User: What is the starting design, and how does it sit on its target?

Reply: It is a 72-residue minibinder against an FHA domain-containing protein from Chloroflexota.

Target: MSDLLLPRPLLIRLHEDVERAEYLLEQDRYTIGRLAGVCEILVRRPTVSRIHARLERVGSHFVLHDLSRNHTFVNHTLLTGPYTLADRDVIGLSSPEPLLRFIDSDPTLVTAGPLHLDENSMRFLWDHRPLDLTPSQWRLLNYLYQHRGQVCTREQCAQAIWGAEYLPGMDAENLDKVVSGLRARLRDVDPEADPIEVRRGVGYMLRTA

Starting binder: MSEQLEKLKEELEALLEKDLTRAEWLEEGSEIFEKLTDFYEANKDEMSEEEKKFAEEVMEFFLKSFERVMSQ

Folding the sequences together gives this model.
């Protein structure tokens, strides 16, 4: 990953069970699974189906299709239909654990300023100071962080927090409470911290630096 | 024809008669395909030309069928 000019879009490996470190998505179709000779993206994990998922280019986007018995996950959330991948989405196969990341932008242009995720501890830091987050606050911040610089709809944010327990309409006030709490945790460590933008009528965005 | 190829032929014939969902067909078909390719790679130097041709034709059938099914 020292070569910042790898062609976009691409998938990058997040786990050693995935055969290659990077997959340049130059073709229109890719199959993901355990079966050599059929799948271009090989994953050596017994719970992954032989033919688990398929990427198809549709216009300027890639759409992910689940073909498996044990399910496919995007951003830790169960996939229930075809899904258009967004920059920095993570993909899990048979479990929410991410195995691949979709990249469609230059990563050197997308920073979150003082906010960083320490991947060893899975803990967020603001200017090197750890944030003490509830599970709901952590899931929201992680979703915004993985999609920093992009507006995340209220539904997307709610899905990130509550996943399979998400009920549209019931979560509207609860989302705003989680956001308010998250902002409070940021201000506990830095009173000037205000990295989460509201986009009225749409959702929230983590500001890039 | 070897006993293993006859078993795989029977499995293929059974698969073709089933009324399966896309996911079920991909699961069962990919299992047969994997058994066939494993057998072919392990035994191709000892297989007759007729046996190799049969195996290769079935593998091609599956590859085309996987593509067609995944595109539906």
């Amino acid at each position: 990953m020292s070569d910042l000019l790898l062609p976009r879009p691409l998938l990058i490996r997040l786990h050693e069970d995935v055969e290659r470190a990077e997959y340049l998505l130059e073709q229109d179709r890719y199959t993901i699974g355990r079966l050599a000779g059929v799948c271009e993206i090989l994953v050596r994990r017994p719970t992954v189906s032989r033919i688990h998922a398929r990427l198809e280019r549709v216009g300027s986007h890639f759409v992910l299709h689940d073909l498996s018995r044990n399910h496919t996950f995007v951003n830790h959330t169960l996939l229930t239909g075809p899904y258009t991948l967004a920059d920095r989405d993570v993909i899990g196969l048979s479990s929410p654990e991410p195995l691949l990341r979709f990249i469609d932008s230059d990563p050197t242009l997308v920073t979150a300023g003082p906010l960083h995720l320490d991947e060893n501890s899975m803990r967020f830091l603001w200017d090197h100071r750890p944030l003490d987050l509830t599970p709901s606050q952590w899931r929201l911040l992680n979703y915004l962080y993985q999609h920093r610089g992009q507006v995340c709809t209220r539904e997307q944010c709610a899905q990130a927090i509550w996943g399979a327990e998400y009920l549209p309409g019931m979560d509207a006030e609860n989302l705003d409470k989680v956001v308010s709490g998250l902002r409070a945790r940021l201000r506990d460590v830095d009173p000037e911290a205000d990295p989460i933008e509201v986009r009225r009528g749409v959702g929230y965005m983590l500001r890039t630096a | 024809m070897s006993e293993q190829l006859e078993k795989l032929k029977e499995e293929l014939e059974a698969l073709l008669e089933k009324d399966l969902t896309r996911a079920e067909w991909l699961e069962e078909g990919s299992e047969i395909f994997e058994k066939l390719t494993d057998f072919y790679e392990a035994n191709k130097d000892e297989m007759s030309e007729e046996e190799k041709k049969f195996a290769e034709e079935v593998m091609e059938f599956f590859l085309k069928s996987f593509e067609r099914v995944m595109s539906q």

All structures and outcomes here are computed estimates, not measurements. The binder's second and third helices lie across target loops and strands. Binder L26, F33, F66 and M70 cover a hydrophobic patch of target L35, V38, I51 and L67. Binder E27 and E34 form salt bridges with target R50, and binder E67 with target R29 and R54. This design is the first parent, the one each candidate is compared with until something beats it.

User: Is the binder worse after E24N/L26N/E34S?

Reply: Yes, it is predicted to bind far worse, with no reliable placement. N26 puts a polar amide where leucine covers target I51 and L67, and S34 cannot keep the salt bridge to target R50. Either could matter more than E24, which only grazes target R69.

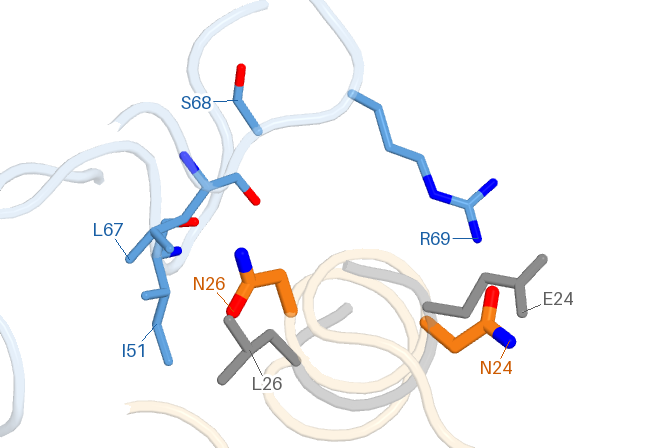
L26N and E24N overlaid on the parent's pose near target I51, L67 and R69, with old side chains gray, new ones orange and target residues blue. Only one of the repeated predictions is pictured each time, with dashes for its possible hydrogen bonds; a bond that most other predictions lack is treated as absent in the text.

User: Could L8V/A23Q/L63K give a tighter hold?

Reply: Yes, the predicted hold is tighter, and this becomes the parent. Position 8 is off the interface. Q23 brushes target S68 and R69 as well as L67, while K63 only skims target G37, and binder R22 eases off target L67. These light contacts don't clearly explain the gain.

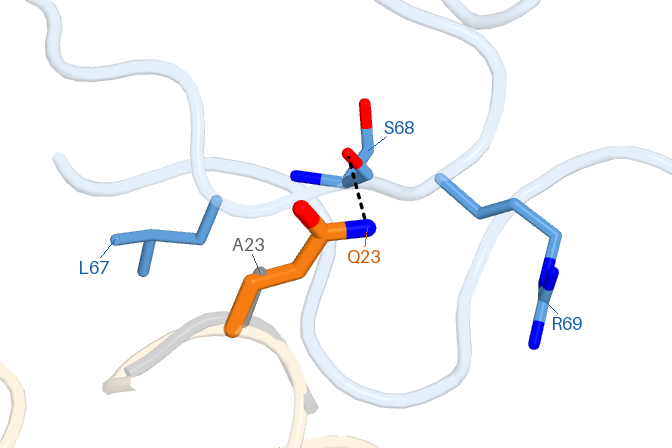
A23Q beside target L67, S68 and R69.

User: With E3P/R22K/F33H, is binding tightened or loosened?

Reply: Loosened, by the look of the prediction. F33 rests against target L35 and V38, whereas the more polar histidine hardly reaches them. That is a plausible cause, though proline could also disturb the first helix. Position 22 is marginal with either residue.

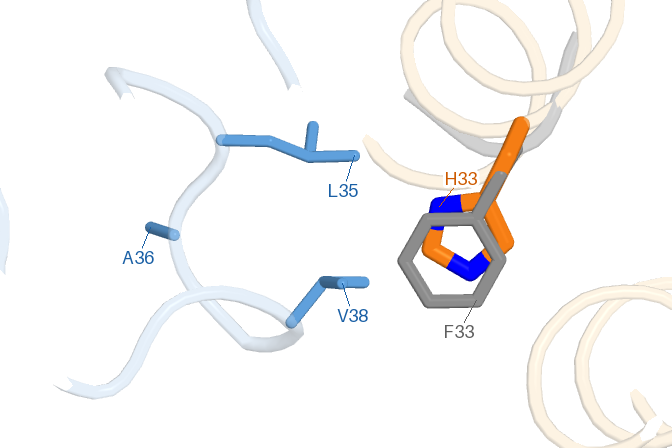
F33H beside target L35, A36 and V38.

User: How does E27D/E31I/F66H affect the thermodynamic favourability of binding?

Reply: It drops sharply in the prediction, leaving no dependable pose. In this parent E27 pairs with target R69, E31 lies against target R50, and F66 covers target V38 and I51. A shorter acid, a lost charge and a more polar ring could each contribute.

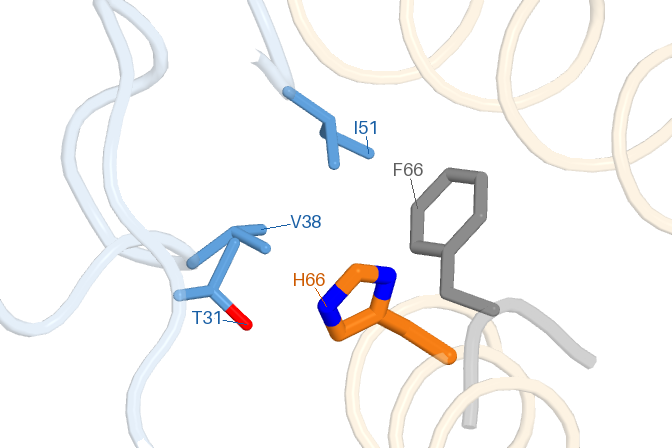
F66H near target T31, V38 and I51.

User: Comment on whether E27D/E31I/E34F favours binding.

Reply: It is predicted to disfavour binding strongly, and no convincing complex emerges. Phenylalanine might suit target L35, but cannot replace E34's salt bridge. Removing two acids beside target R50 and shortening the one at R69 probably spoils the charge match.

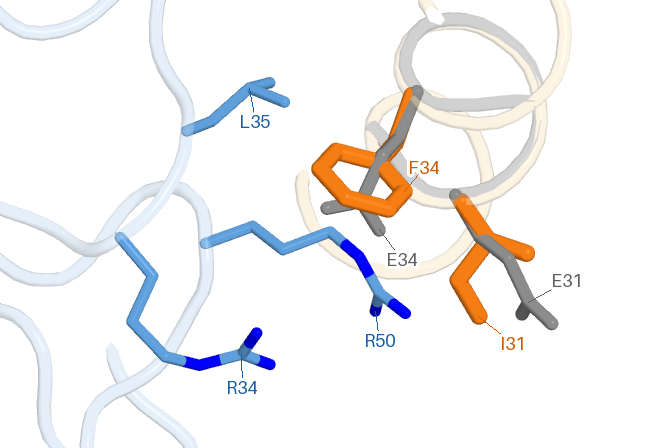
E34F and E31I overlaid on the parent's pose near target R34, L35 and R50.

User: Is E27D/E34Y/F66M a worse binder than the parent?

Reply: Yes, far worse by prediction, with its position uncertain. E31 stays this time, but tyrosine removes the charge facing target R50, aspartate may fall short of R69, and flexible methionine replaces the ring on V38 and I51. Their effects can't be separated.

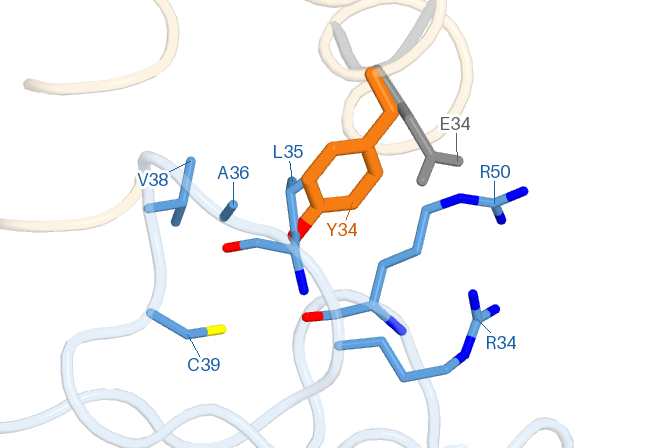
E34Y overlaid on the parent's pose near target R34, L35 and R50.

User: Could M70W tighten the hold?

Reply: No, the modelled hold is much looser, and the binder finds no trustworthy pose. M70 fits against target R54 and L67. As this is the only replacement, it suggests that the site accommodates a slim, flexible chain but not a bulky, rigid indole.

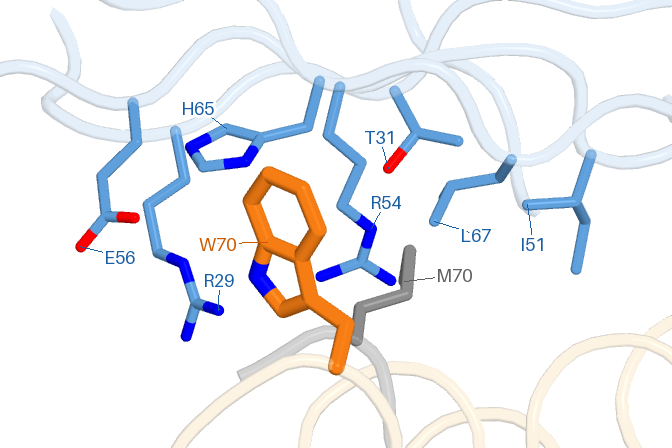
M70W among target residues including I51, R54 and L67.

User: Does E31D/F33M/E34M tighten or loosen binding?

Reply: It is expected to loosen it greatly, with no credible docking. D31 keeps its charge but has less reach toward target R50. The methionines give up a ring on target L35 and V38 and a salt bridge to R50, and hydrophobicity alone seems a poor substitute.

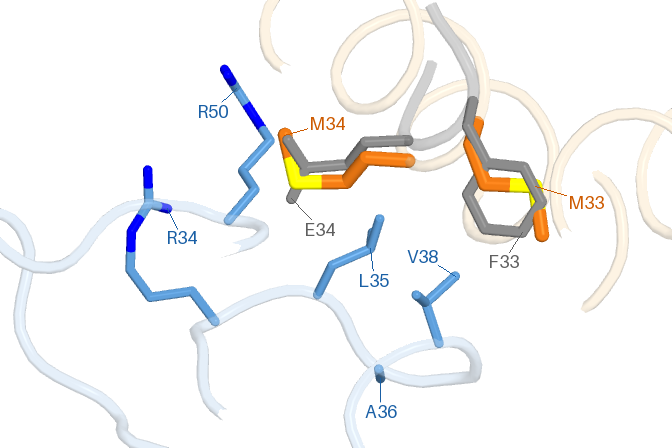
E34M and F33M near target L35, V38 and R50.

User: What does F33I/K63S/F66L do to the favourability of binding?

Reply: Computed favourability falls steeply. I33 only grazes target L35 and V38, L66 leaves target V38 and I51 for faint contact with T31 and R54, and S63 loses a light touch on target G37. Binder F62 now meets target V38, apparently without compensating. Smaller aliphatic chains probably cover this patch less well than rings.

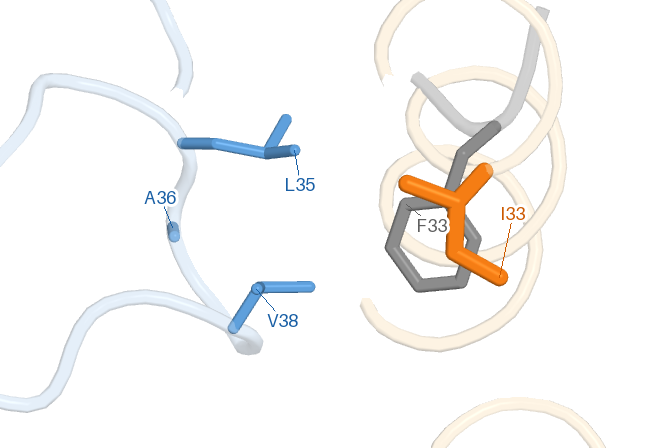
F33I beside target L35, A36 and V38.

User: Does F66Y favour or disfavour binding?

Reply: It disfavours binding in the prediction. Tyrosine keeps the contacts with target V38 and I51, leans on T31, and adds hydrogen bonds to T31 and R54, so the contacts don't explain the loss. Perhaps stripping water from the hydroxyl costs more than those bonds repay.

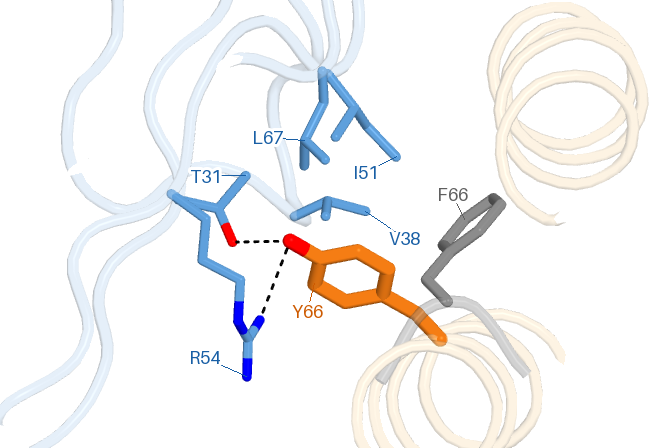
F66Y among target T31, V38, I51 and R54.

User: Is the binder worse after S30V/E34K/K63M?

Reply: Yes, it is predicted to be far worse and cannot be placed with confidence. K34 sets a positive charge against target R50, making repulsion likely. Branched valine may also crowd the spot where S30 meets target R50 and I51. K63 has little contact to lose.

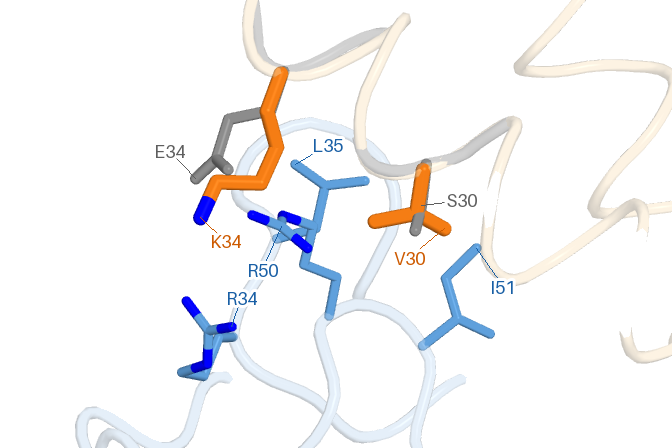
E34K and S30V overlaid on the parent's pose near target L35, R50 and I51.

User: Could T37Y give a tighter hold?

Reply: Yes, a tighter hold is predicted, and this becomes the parent. Threonine has no lasting target contact, but tyrosine lies against target A36 and G37, and binder F33 now reaches G37 too. Those small residues probably leave the loop open to a flat ring, extending the interface.

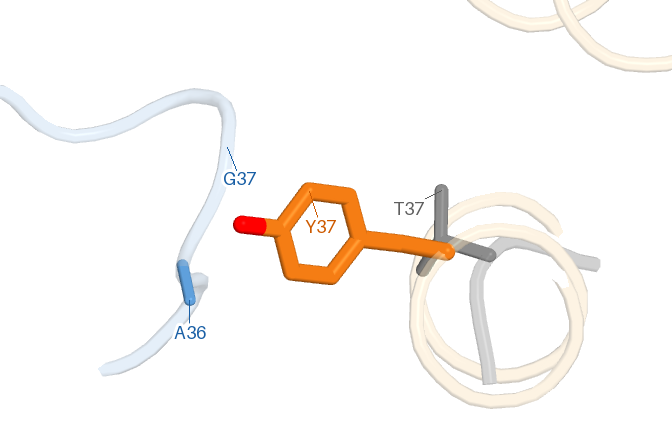
T37Y beside target A36 and G37.

User: With K64A, is binding tightened or loosened?

Reply: Seemingly neither, by prediction, so the parent stays. Neither side chain engages the target. The salt bridge from binder E27 to target R69 disappears, which hints that it is not essential.

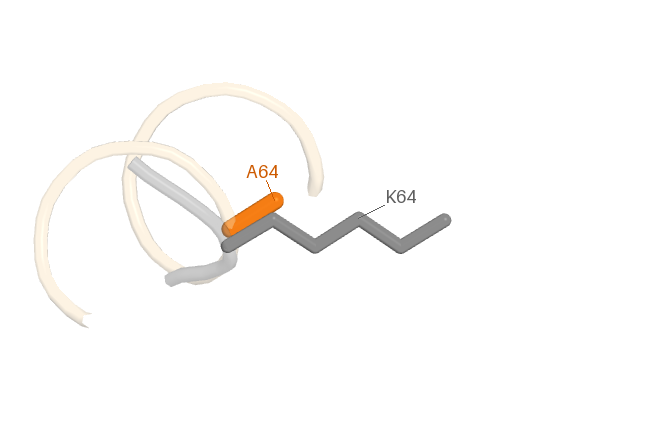
K64A, with no target residue close enough to draw.

User: How is the favourability of binding affected by R22K/L36A/E57S?

Reply: It goes up in the prediction, and all three replacements carry forward. K22 brushes target L67, where this parent's arginine makes no consistent contact, while positions 36 and 57 stay off the interface. The contacts don't account for the gain, and R22K also appears in an earlier losing candidate.

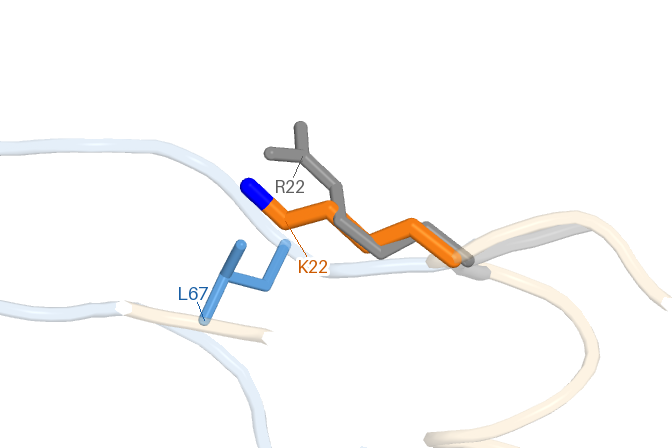
R22K beside target L67.

User: Comment on whether L26F/F33M/E34T favours binding.

Reply: It is predicted to disfavour it heavily, with no settled pose. In this parent E34 bridges both target R34 and R50, which threonine cannot do. Methionine removes the ring over target L35, G37 and V38, and F26 may crowd target L67.

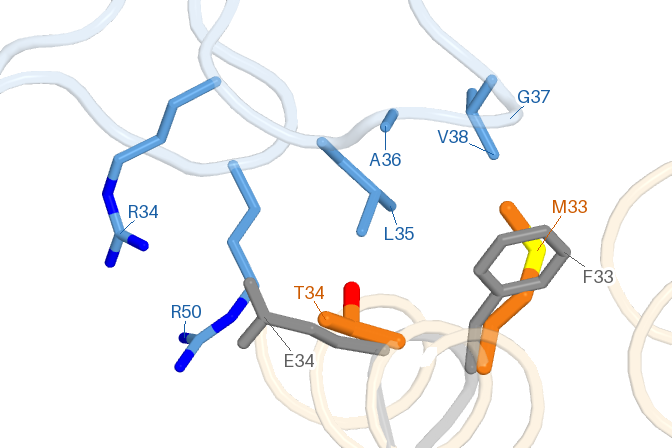
F33M and E34T overlaid on the parent's pose near target R34, L35, V38 and R50.

User: Which design is best overall?

Reply: The one carrying L8V/R22K/A23Q/L36A/T37Y/E57S/L63K, which has a confidently modelled interface and is predicted to bind far better than the start.

Final binder: MSEQLEKVKEELEALLEKDLTKQEWLEEGSEIFEKAYDFYEANKDEMSEEEKKFAESVMEFFKKSFERVMSQ

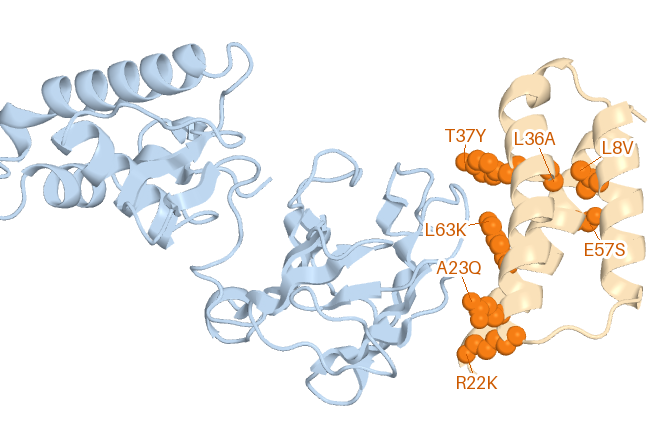
The final complex, with the target pale blue, the binder pale orange and side chains changed from the start as orange spheres.

User: What does this target want from a binder?

Reply: The predictions favour hydrophobic cover flanked by acids. For the cover, that means F33 on target L35, G37 and V38, F66 on target V38 and I51, and L26 and M70 at target L67. Small S30 fits against target R50 and I51, and Y37 on target A36 and G37 is the only gain traceable to one replacement.

Among the acids, binder E34 pairs with target R34 and R50, E31 lies beside R50, E27 pairs with R69, and E67 with R29 and R54. Binder Q23 and S71 add hydrogen bonds to the target's S68 backbone and R29, respectively.

The predictions argue against tryptophan at binder position 70 and tyrosine at 66. They also disfavour giving up E34 or either interface phenylalanine, though most of that evidence comes from combined replacements.